# Shaping a minibinder against a bacterial DUF35 protein

The starting design is a minibinder of 63 residues that lays two helices and a loop against its target, a bacterial DUF35 domain-containing protein.

Starting design: QLHMNFAGKVRIKYAIRSKEEAEEAIRMAQFALRYARRAGSKDAMRAYRLVLRDLRIVLKLFQ

Target: MSEVRIGSLSPEAYFSEALRAGRLEVQMCRSCGLSFFFPRTHCTHCRSQEYAWRPMRTGATLYSYSEIPATPQAPARNVILADMDEGFRMMSTLLDEGELRIGMRLTARPDPQRARVVFGPEAP

Backbone model:
């Protein structure tokens, strides 16, 4: 039986396990210095396989959203596209929001229980 | 901004301006759905399946 360790995980698995541990990390290419997303083995900018994981910058801007109405079995929820200050776009959900407004500032954080990135309104 | 309403269940307010943006959003939704499946999150899976359905319809509007 194969032993799985954080240091030997695929990039996608590493990203997921970091989220479960309360860490939001991103790959940064050691050759060109740019961050890239989705988790993968090669930099999307220069195709180098030399990268490091580091904390992701969490600032973002609301680009687009979809509101999903409540059902008897589930509360209302949303799905958003967020433009990350880190330089790429992410899809997830915005929690603790009032009215959604395209262009509002957001902060990303890990959701360890669901191994996902979630967003909240940026504090003043 | 493309705004679509389907049978009263999902309301999309996407600033999707091109076929390429719709295709990118579909790839993002597929990625998010993979994570929801691995996490066993049924409510997230439902949400991303609905969004994928809607984005595929939006994609057809640009074709």

All the structures and binding outcomes described here come from computation, and none has been measured.

The binder's loop around Lys13 follows the target strand that carries Tyr63, Ser64 and Tyr65. Its first helix covers target Phe37, Phe38 and Met91 and reaches a target helix bearing Glu12 and Phe15. Its second helix rests on target Val79 and Met91, close to target Arg77. Each step mutates the working design, which is the best variant so far.

## 1. Ala29Ile

Binder Ala29, in the first helix, sits against target Met91. What happens when Ala29Ile enlarges this hydrophobic side chain?

Predicted binding is far weaker, and alanine stays. The model cannot place the variant with confidence. A likely reason is that the space beside Met91 fits a methyl group but not a branched side chain.

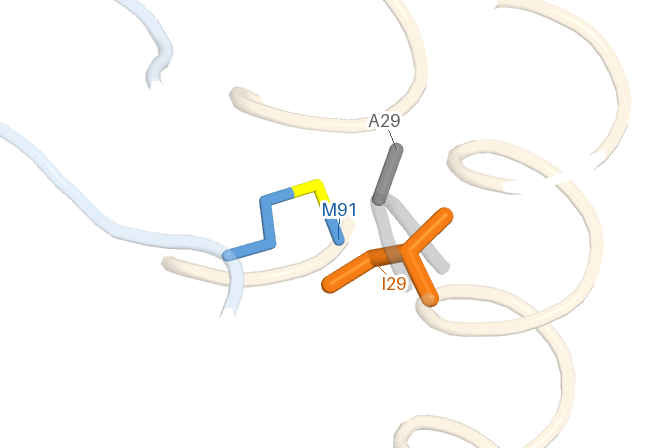
Ala29Ile beside target Met91, with the old side chain in gray, the new one in orange and the target's residues in blue. These views use one predicted model apiece and draw its polar contacts as dashes; the text counts only contacts that most of the models share.

## 2. Leu50Pro

In the binder's second helix, Leu50 only grazes target Ile68. How does Leu50Pro fare?

It ranks far worse, with no reliable bound arrangement, and is dropped. Proline lacks the amide hydrogen that helical hydrogen bonding needs, so the damage probably comes from distorting the helix more than from losing a marginal contact.

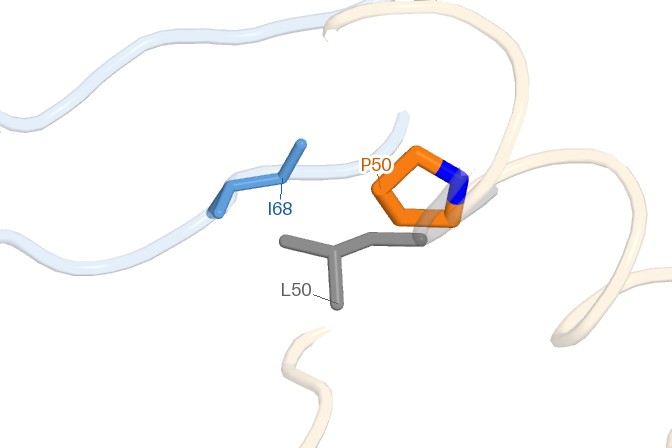
Leu50Pro near target Ile68.

## 3. Met28Asn

Met28, in the binder's first helix, lies against target Phe38, Arg89 and Met91. What does the shorter, polar side chain of Met28Asn do here?

Predicted affinity rises, and the mutation joins the working design. Asn28 touches target Phe38, Met90 and Met91 and hydrogen bonds to the backbone of target Arg89 and Met91. Even a hydrophobic patch can expose polar backbone groups, and pairing an amide with them plausibly explains the gain.

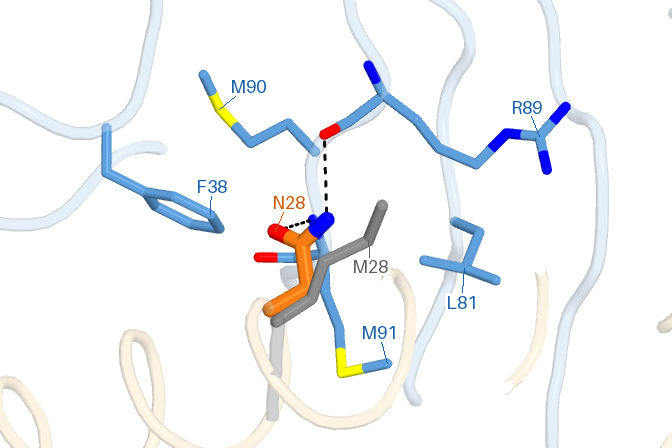
Met28Asn among target Phe38, Leu81, Arg89, Met90 and Met91.

## 4. Ala39Val

Near the end of the binder's first helix, Ala39 meets target Arg114. What comes of adding two methyl groups through Ala39Val?

The variant scores far below the working design, so alanine remains. Val39 holds no steady contact, binder Asn28 loses target Met90 and its hydrogen bond to target Arg89, and binder Phe31 leaves target Phe15. These distant losses suggest that the extra bulk shifts the whole helix.

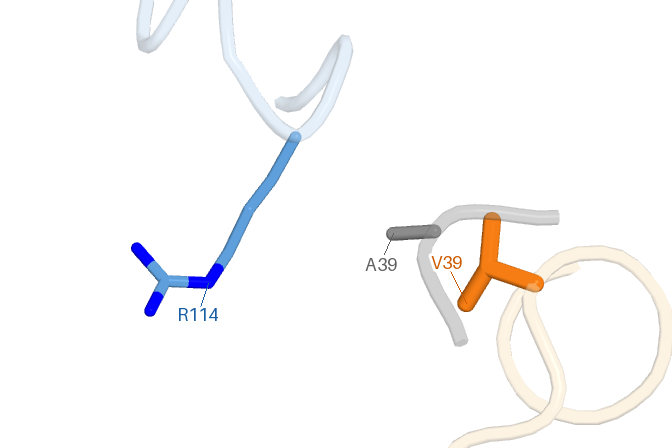
Ala39Val next to target Arg114.

## 5. Tyr48Leu

Binder Tyr48 reaches from the second helix to target Val79 and Met91. Does the aliphatic side chain of Tyr48Leu suit these two nonpolar partners?

By the model, the variant is much less likely to bind, and tyrosine is kept. No dependable complex emerges. Leucine may be too small to cover the surface that the aromatic ring spans.

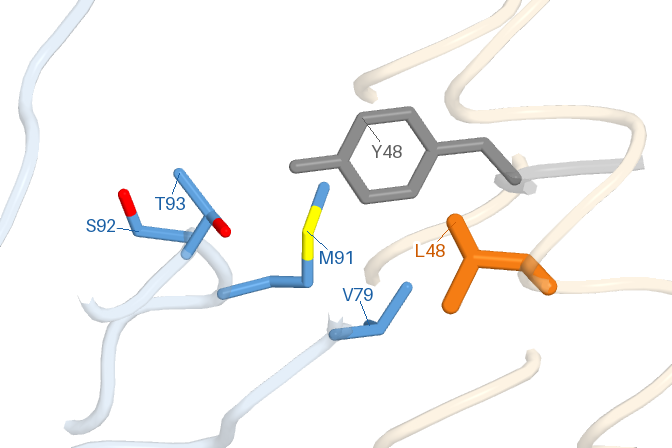
Tyr48Leu with target Val79, Met91, Ser92 and Thr93.

## 6. Arg38Glu

Arg38, in the binder's first helix, forms a salt bridge with target Glu12. What follows when Arg38Glu reverses its charge?

Predicted affinity falls sharply, and the mutation is discarded. The model finds no convincing placement for this binder. The new carboxylate would face another on Glu12, making repulsion the likely cause.

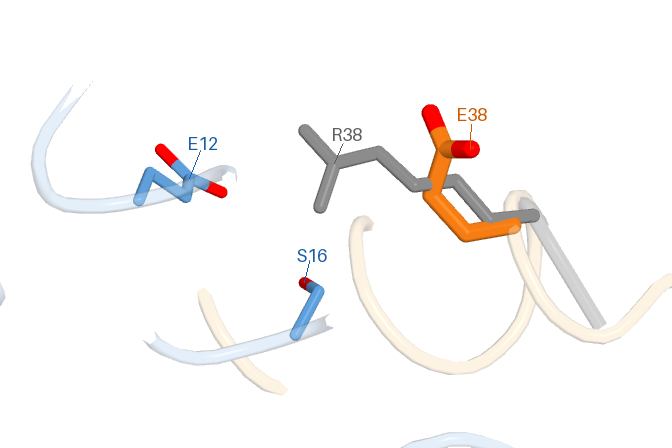
Arg38Glu, laid onto the earlier design's pose, near target Glu12 and Ser16.

## 7. Lys13Arg

In the binder's loop, Lys13 rests on target Tyr65, and their backbones share a hydrogen bond. Does Lys13Arg, which keeps the positive charge, make a difference?

The ranking is about the same, so lysine stays. Arg13 preserves both contacts and adds a hydrogen bond to Tyr65, while binder Arg17 comes near the like charge of target Arg89. These effects may cancel, or both may be minor.

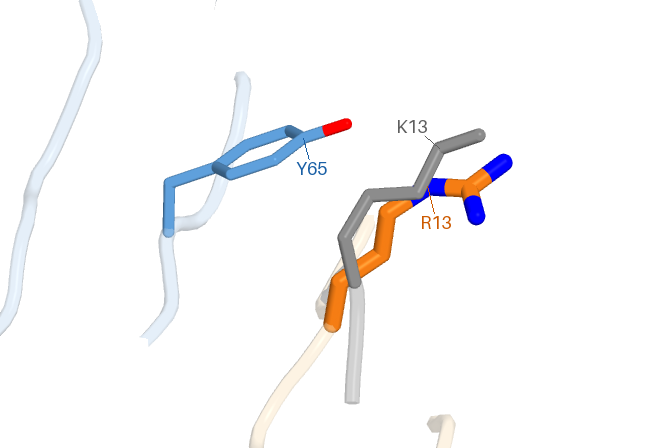
Lys13Arg beside target Tyr65.

## 8. Ala47Gln

Binder Ala47, in the second helix, touches target Arg77. How does the interface take the longer, polar side chain of Ala47Gln?

The variant ranks far worse and is set aside. Its position on the target is uncertain. Although glutamine can hydrogen bond to arginine, the helix probably lies too close to the target to leave room for it.

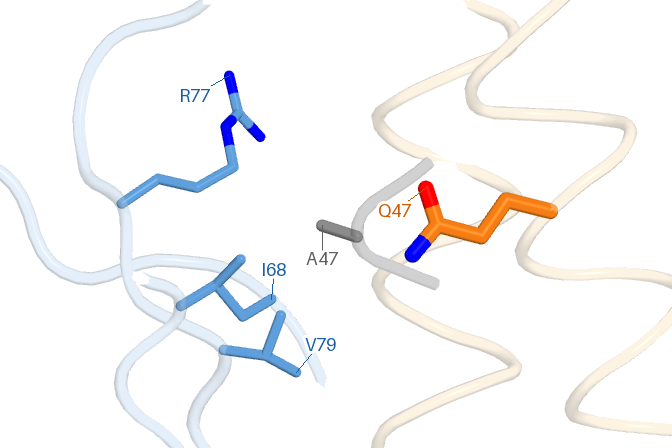
Ala47Gln, laid onto the earlier design's pose, with target Ile68, Arg77 and Val79.

## 9. Ala44Asp

Ala44, early in the binder's second helix, makes only glancing contact with target Arg77. What is the effect of the negative charge that Ala44Asp brings?

Predicted binding is stronger, and Asp44 is carried forward alongside Asn28. It forms salt bridges with target Arg77, Arg114 and Arg116. The gain likely comes from giving this cluster of positive charges a partner, which alanine cannot be.

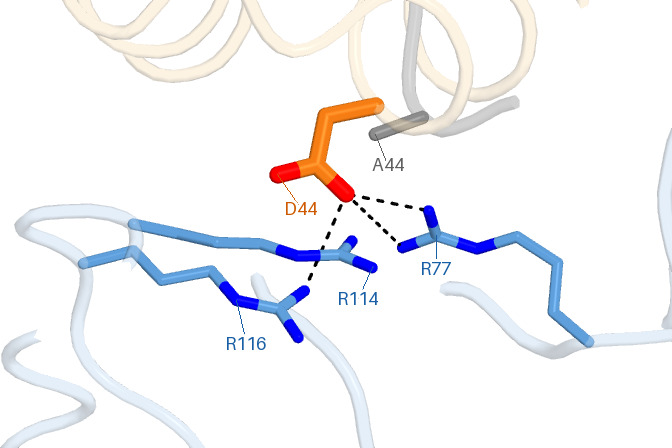
Ala44Asp with target Arg77, Arg114 and Arg116.

## 10. Lys13Arg with Asp44 present

Binder Lys13 now lies on target Tyr65, with its backbone hydrogen bonded to target Ser64 and Tyr65. How does Lys13Arg fare in the updated working design?

Predicted affinity is essentially unchanged, and lysine is retained. Arg13 makes the same contacts, while the backbone of binder Arg11 gains a hydrogen bond to target Ser66. Either side chain seems compatible with a grip that relies mostly on backbone.

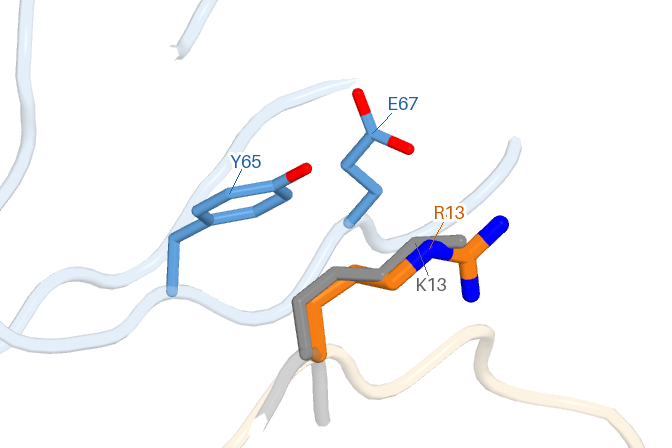
Lys13Arg near target Tyr65 and Glu67.

## 11. Lys13Leu

What if Lys13Leu removes the charge from this binder residue, which contacts target Ser64 and Tyr65?

The variant scores about level with the working design and is not adopted. Leu13 has no lasting contact, but binder Arg11 settles on target Tyr65, while binder Ile12 pairs with that residue's backbone and touches target Leu81. The loop appears to slide so that neighbors take over.

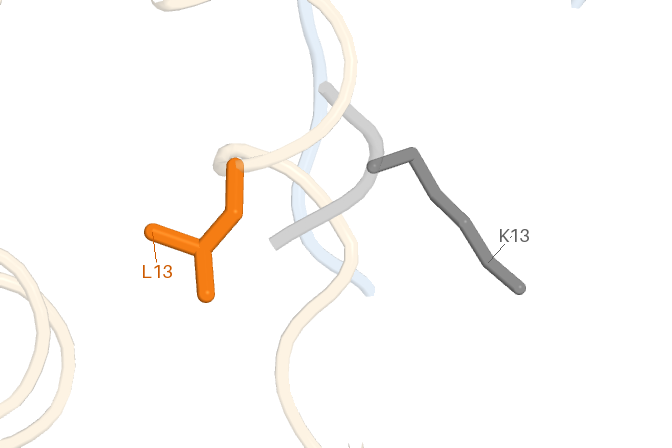
Lys13Leu, with the old binder laid onto the new pose.

## 12. Lys13Tyr

Lys13Tyr puts an aromatic ring where the binder's lysine meets target Ser64 and Tyr65. Does that change the prediction?

By the model, binding is about as likely as before, and Lys13 remains. Tyr13 keeps the packing and backbone pairing with target Tyr65 but lacks the bond to Ser64. With basic, aliphatic and aromatic residues ranking alike, this side chain probably contributes little.

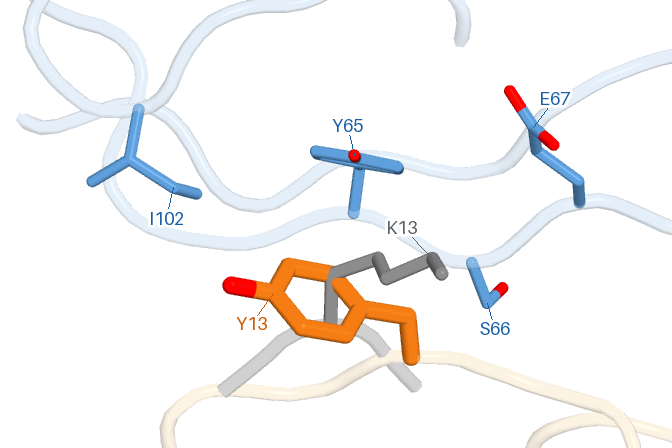
Lys13Tyr with target Tyr65, Ser66, Glu67 and Ile102.

## 13. Asn28Gln + Tyr35Met + Leu50Ile

Binder Asn28 bonds to the backbone of target Arg89 and Met91. Tyr35, in the same binder helix, touches target Glu12, Phe15 and Ser16 and bonds to the Glu12 backbone, while binder Leu50 brushes target Ile68. What does Asn28Gln + Tyr35Met + Leu50Ile do?

Predicted binding hardly moves, and none of the three is kept. Gln28 retains the Arg89 bond and most of the packing, Met35 touches Phe15 and Ser16, and Ile50 still skims Ile68. Elsewhere, binder Tyr14 and Arg38 gain contacts with target Ser64 and Ala13 respectively, and binder Glu21 loses a salt bridge to target Arg89. Individual gains and losses could be masking one another.

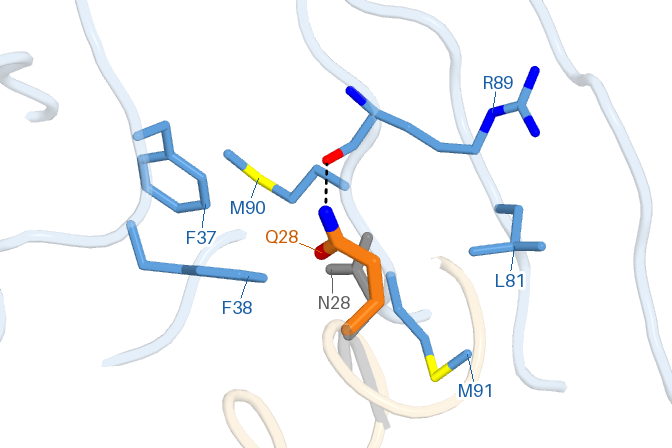
Asn28Gln among target Phe37, Phe38, Leu81, Arg89, Met90 and Met91.

## 14. Ala15Asn

Ala15, in the binder's loop, touches target Tyr63 and hydrogen bonds to it through its own backbone. What does an amide side chain do in Ala15Asn?

The two designs rank about equally, so alanine stays. Asn15 keeps those contacts and adds hydrogen bonds to target Ser64 and the Tyr63 backbone. The new bonds may simply replace ones otherwise made with water.

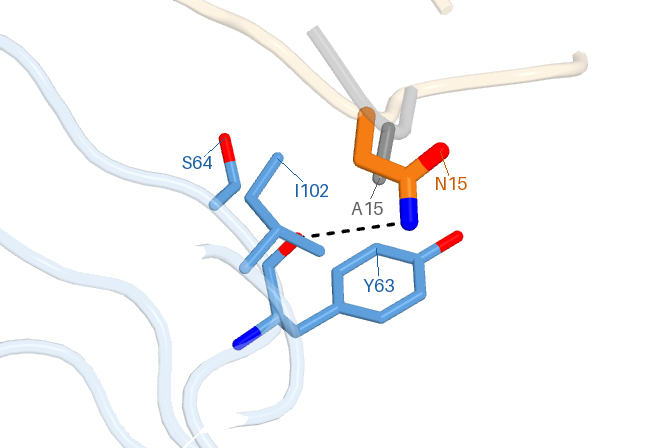
Ala15Asn near target Tyr63, Ser64 and Ile102.

## 15. Asp43Phe

Binder Asp43, in the second helix, forms a salt bridge with target Arg77. How does exchanging charge for a ring through Asp43Phe turn out?

Predicted binding is weaker, and aspartate is retained. Phe43 lies against target Ala74, Pro75 and Arg77, while binder Ala39 loses touch with target Arg114. The added packing apparently fails to repay the lost charge pairing.

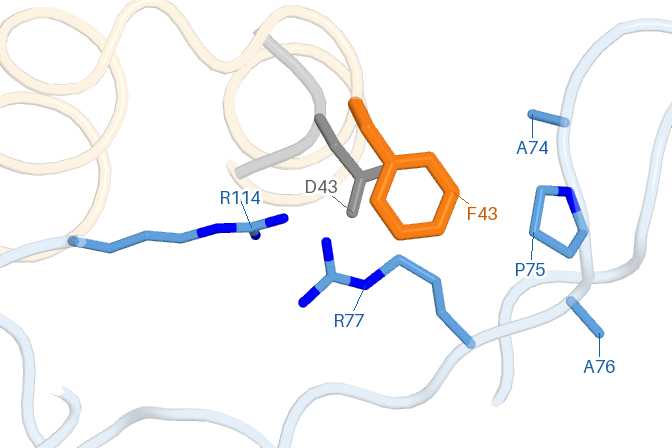
Asp43Phe with target Ala74, Pro75, Ala76, Arg77 and Arg114.

## 16. Val10Ile + Tyr14Glu + Ser41Asn

In the binder's loops, Val10 has no regular partner, Tyr14 grazes target Ser64, and Ser41 just reaches target Arg114. What results from Val10Ile + Tyr14Glu + Ser41Asn?

The variant scores above the working design, and all three mutations are carried forward. Ile10 pairs backbone to backbone with target Tyr65, Asn41 hydrogen bonds to the backbone of target Arg114, and Glu14 has no steady contact. Binder Ile12 gains packing on target Ser64 and Tyr65 and a backbone hydrogen bond to target Ser66, as binder Lys13 lets go. The reseated loop and the Asn41 bond may both help, but no mutation can be credited alone.

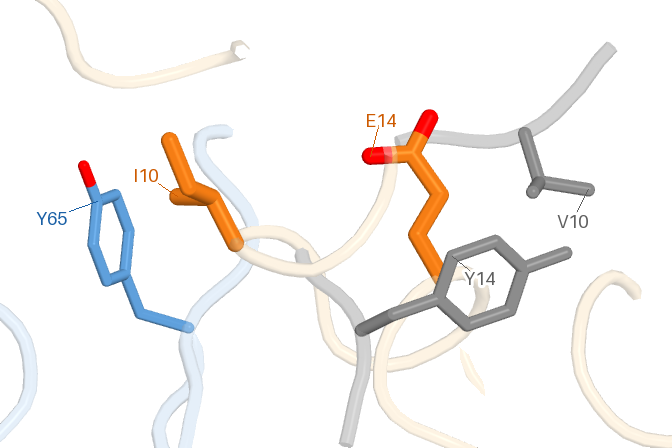
Val10Ile + Tyr14Glu near target Tyr65, with the old binder laid onto the new pose.

## 17. Arg38His

Binder Arg38 still forms its salt bridge with target Glu12. What happens when Arg38His substitutes a shorter, mostly neutral side chain?

Predicted affinity holds roughly steady, and arginine stays. His38 makes no consistent target contact. The salt bridge therefore looks dispensable, which supports repulsion as the explanation for Arg38Glu.

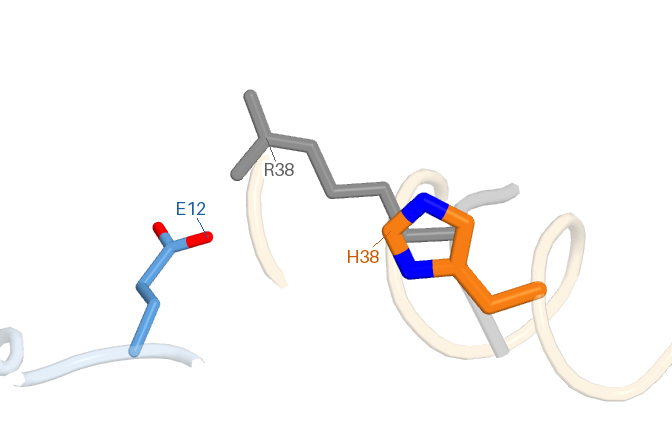
Arg38His near target Glu12.

## The resulting design and what the target favors

The best design carries Val10Ile + Tyr14Glu + Met28Asn + Ser41Asn + Ala44Asp. It ranks far better than the start, and its interface is predicted with confidence.

Final design: QLHMNFAGKIRIKEAIRSKEEAEEAIRNAQFALRYARRAGNKDDMRAYRLVLRDLRIVLKLFQ

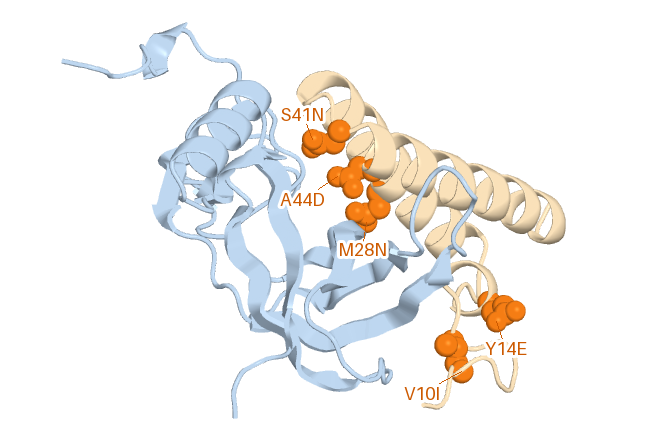
The whole final complex, with the target in pale blue, the binder in pale orange and side chains that differ from the start as orange spheres.

The predictions favor a hydrophobic center, with binder Phe31 on target Phe37, Phe38 and Pro39, and binder Tyr48 and Val51 on target Val79 and Met91. Tyrosine is preferred to leucine at binder position 48. Within this center, an amide at binder position 28 suits the backbone of target Arg89 and Met91.

Around it, they favor acidic side chains at binder positions 43 and 44, facing the target's arginines, and a loop that pairs with the backbone of target Tyr65, here through binder Ile10 and Ile12. Ile10, Glu14 and Asn41 in the binder are supported only as a set. Binder position 13 accepts varied side chains, and position 38 takes arginine or histidine.

The predictions argue against enlarging the closely packed binder alanines at 29, 39 and 47, putting proline into the second helix, or placing a negative charge opposite target Glu12.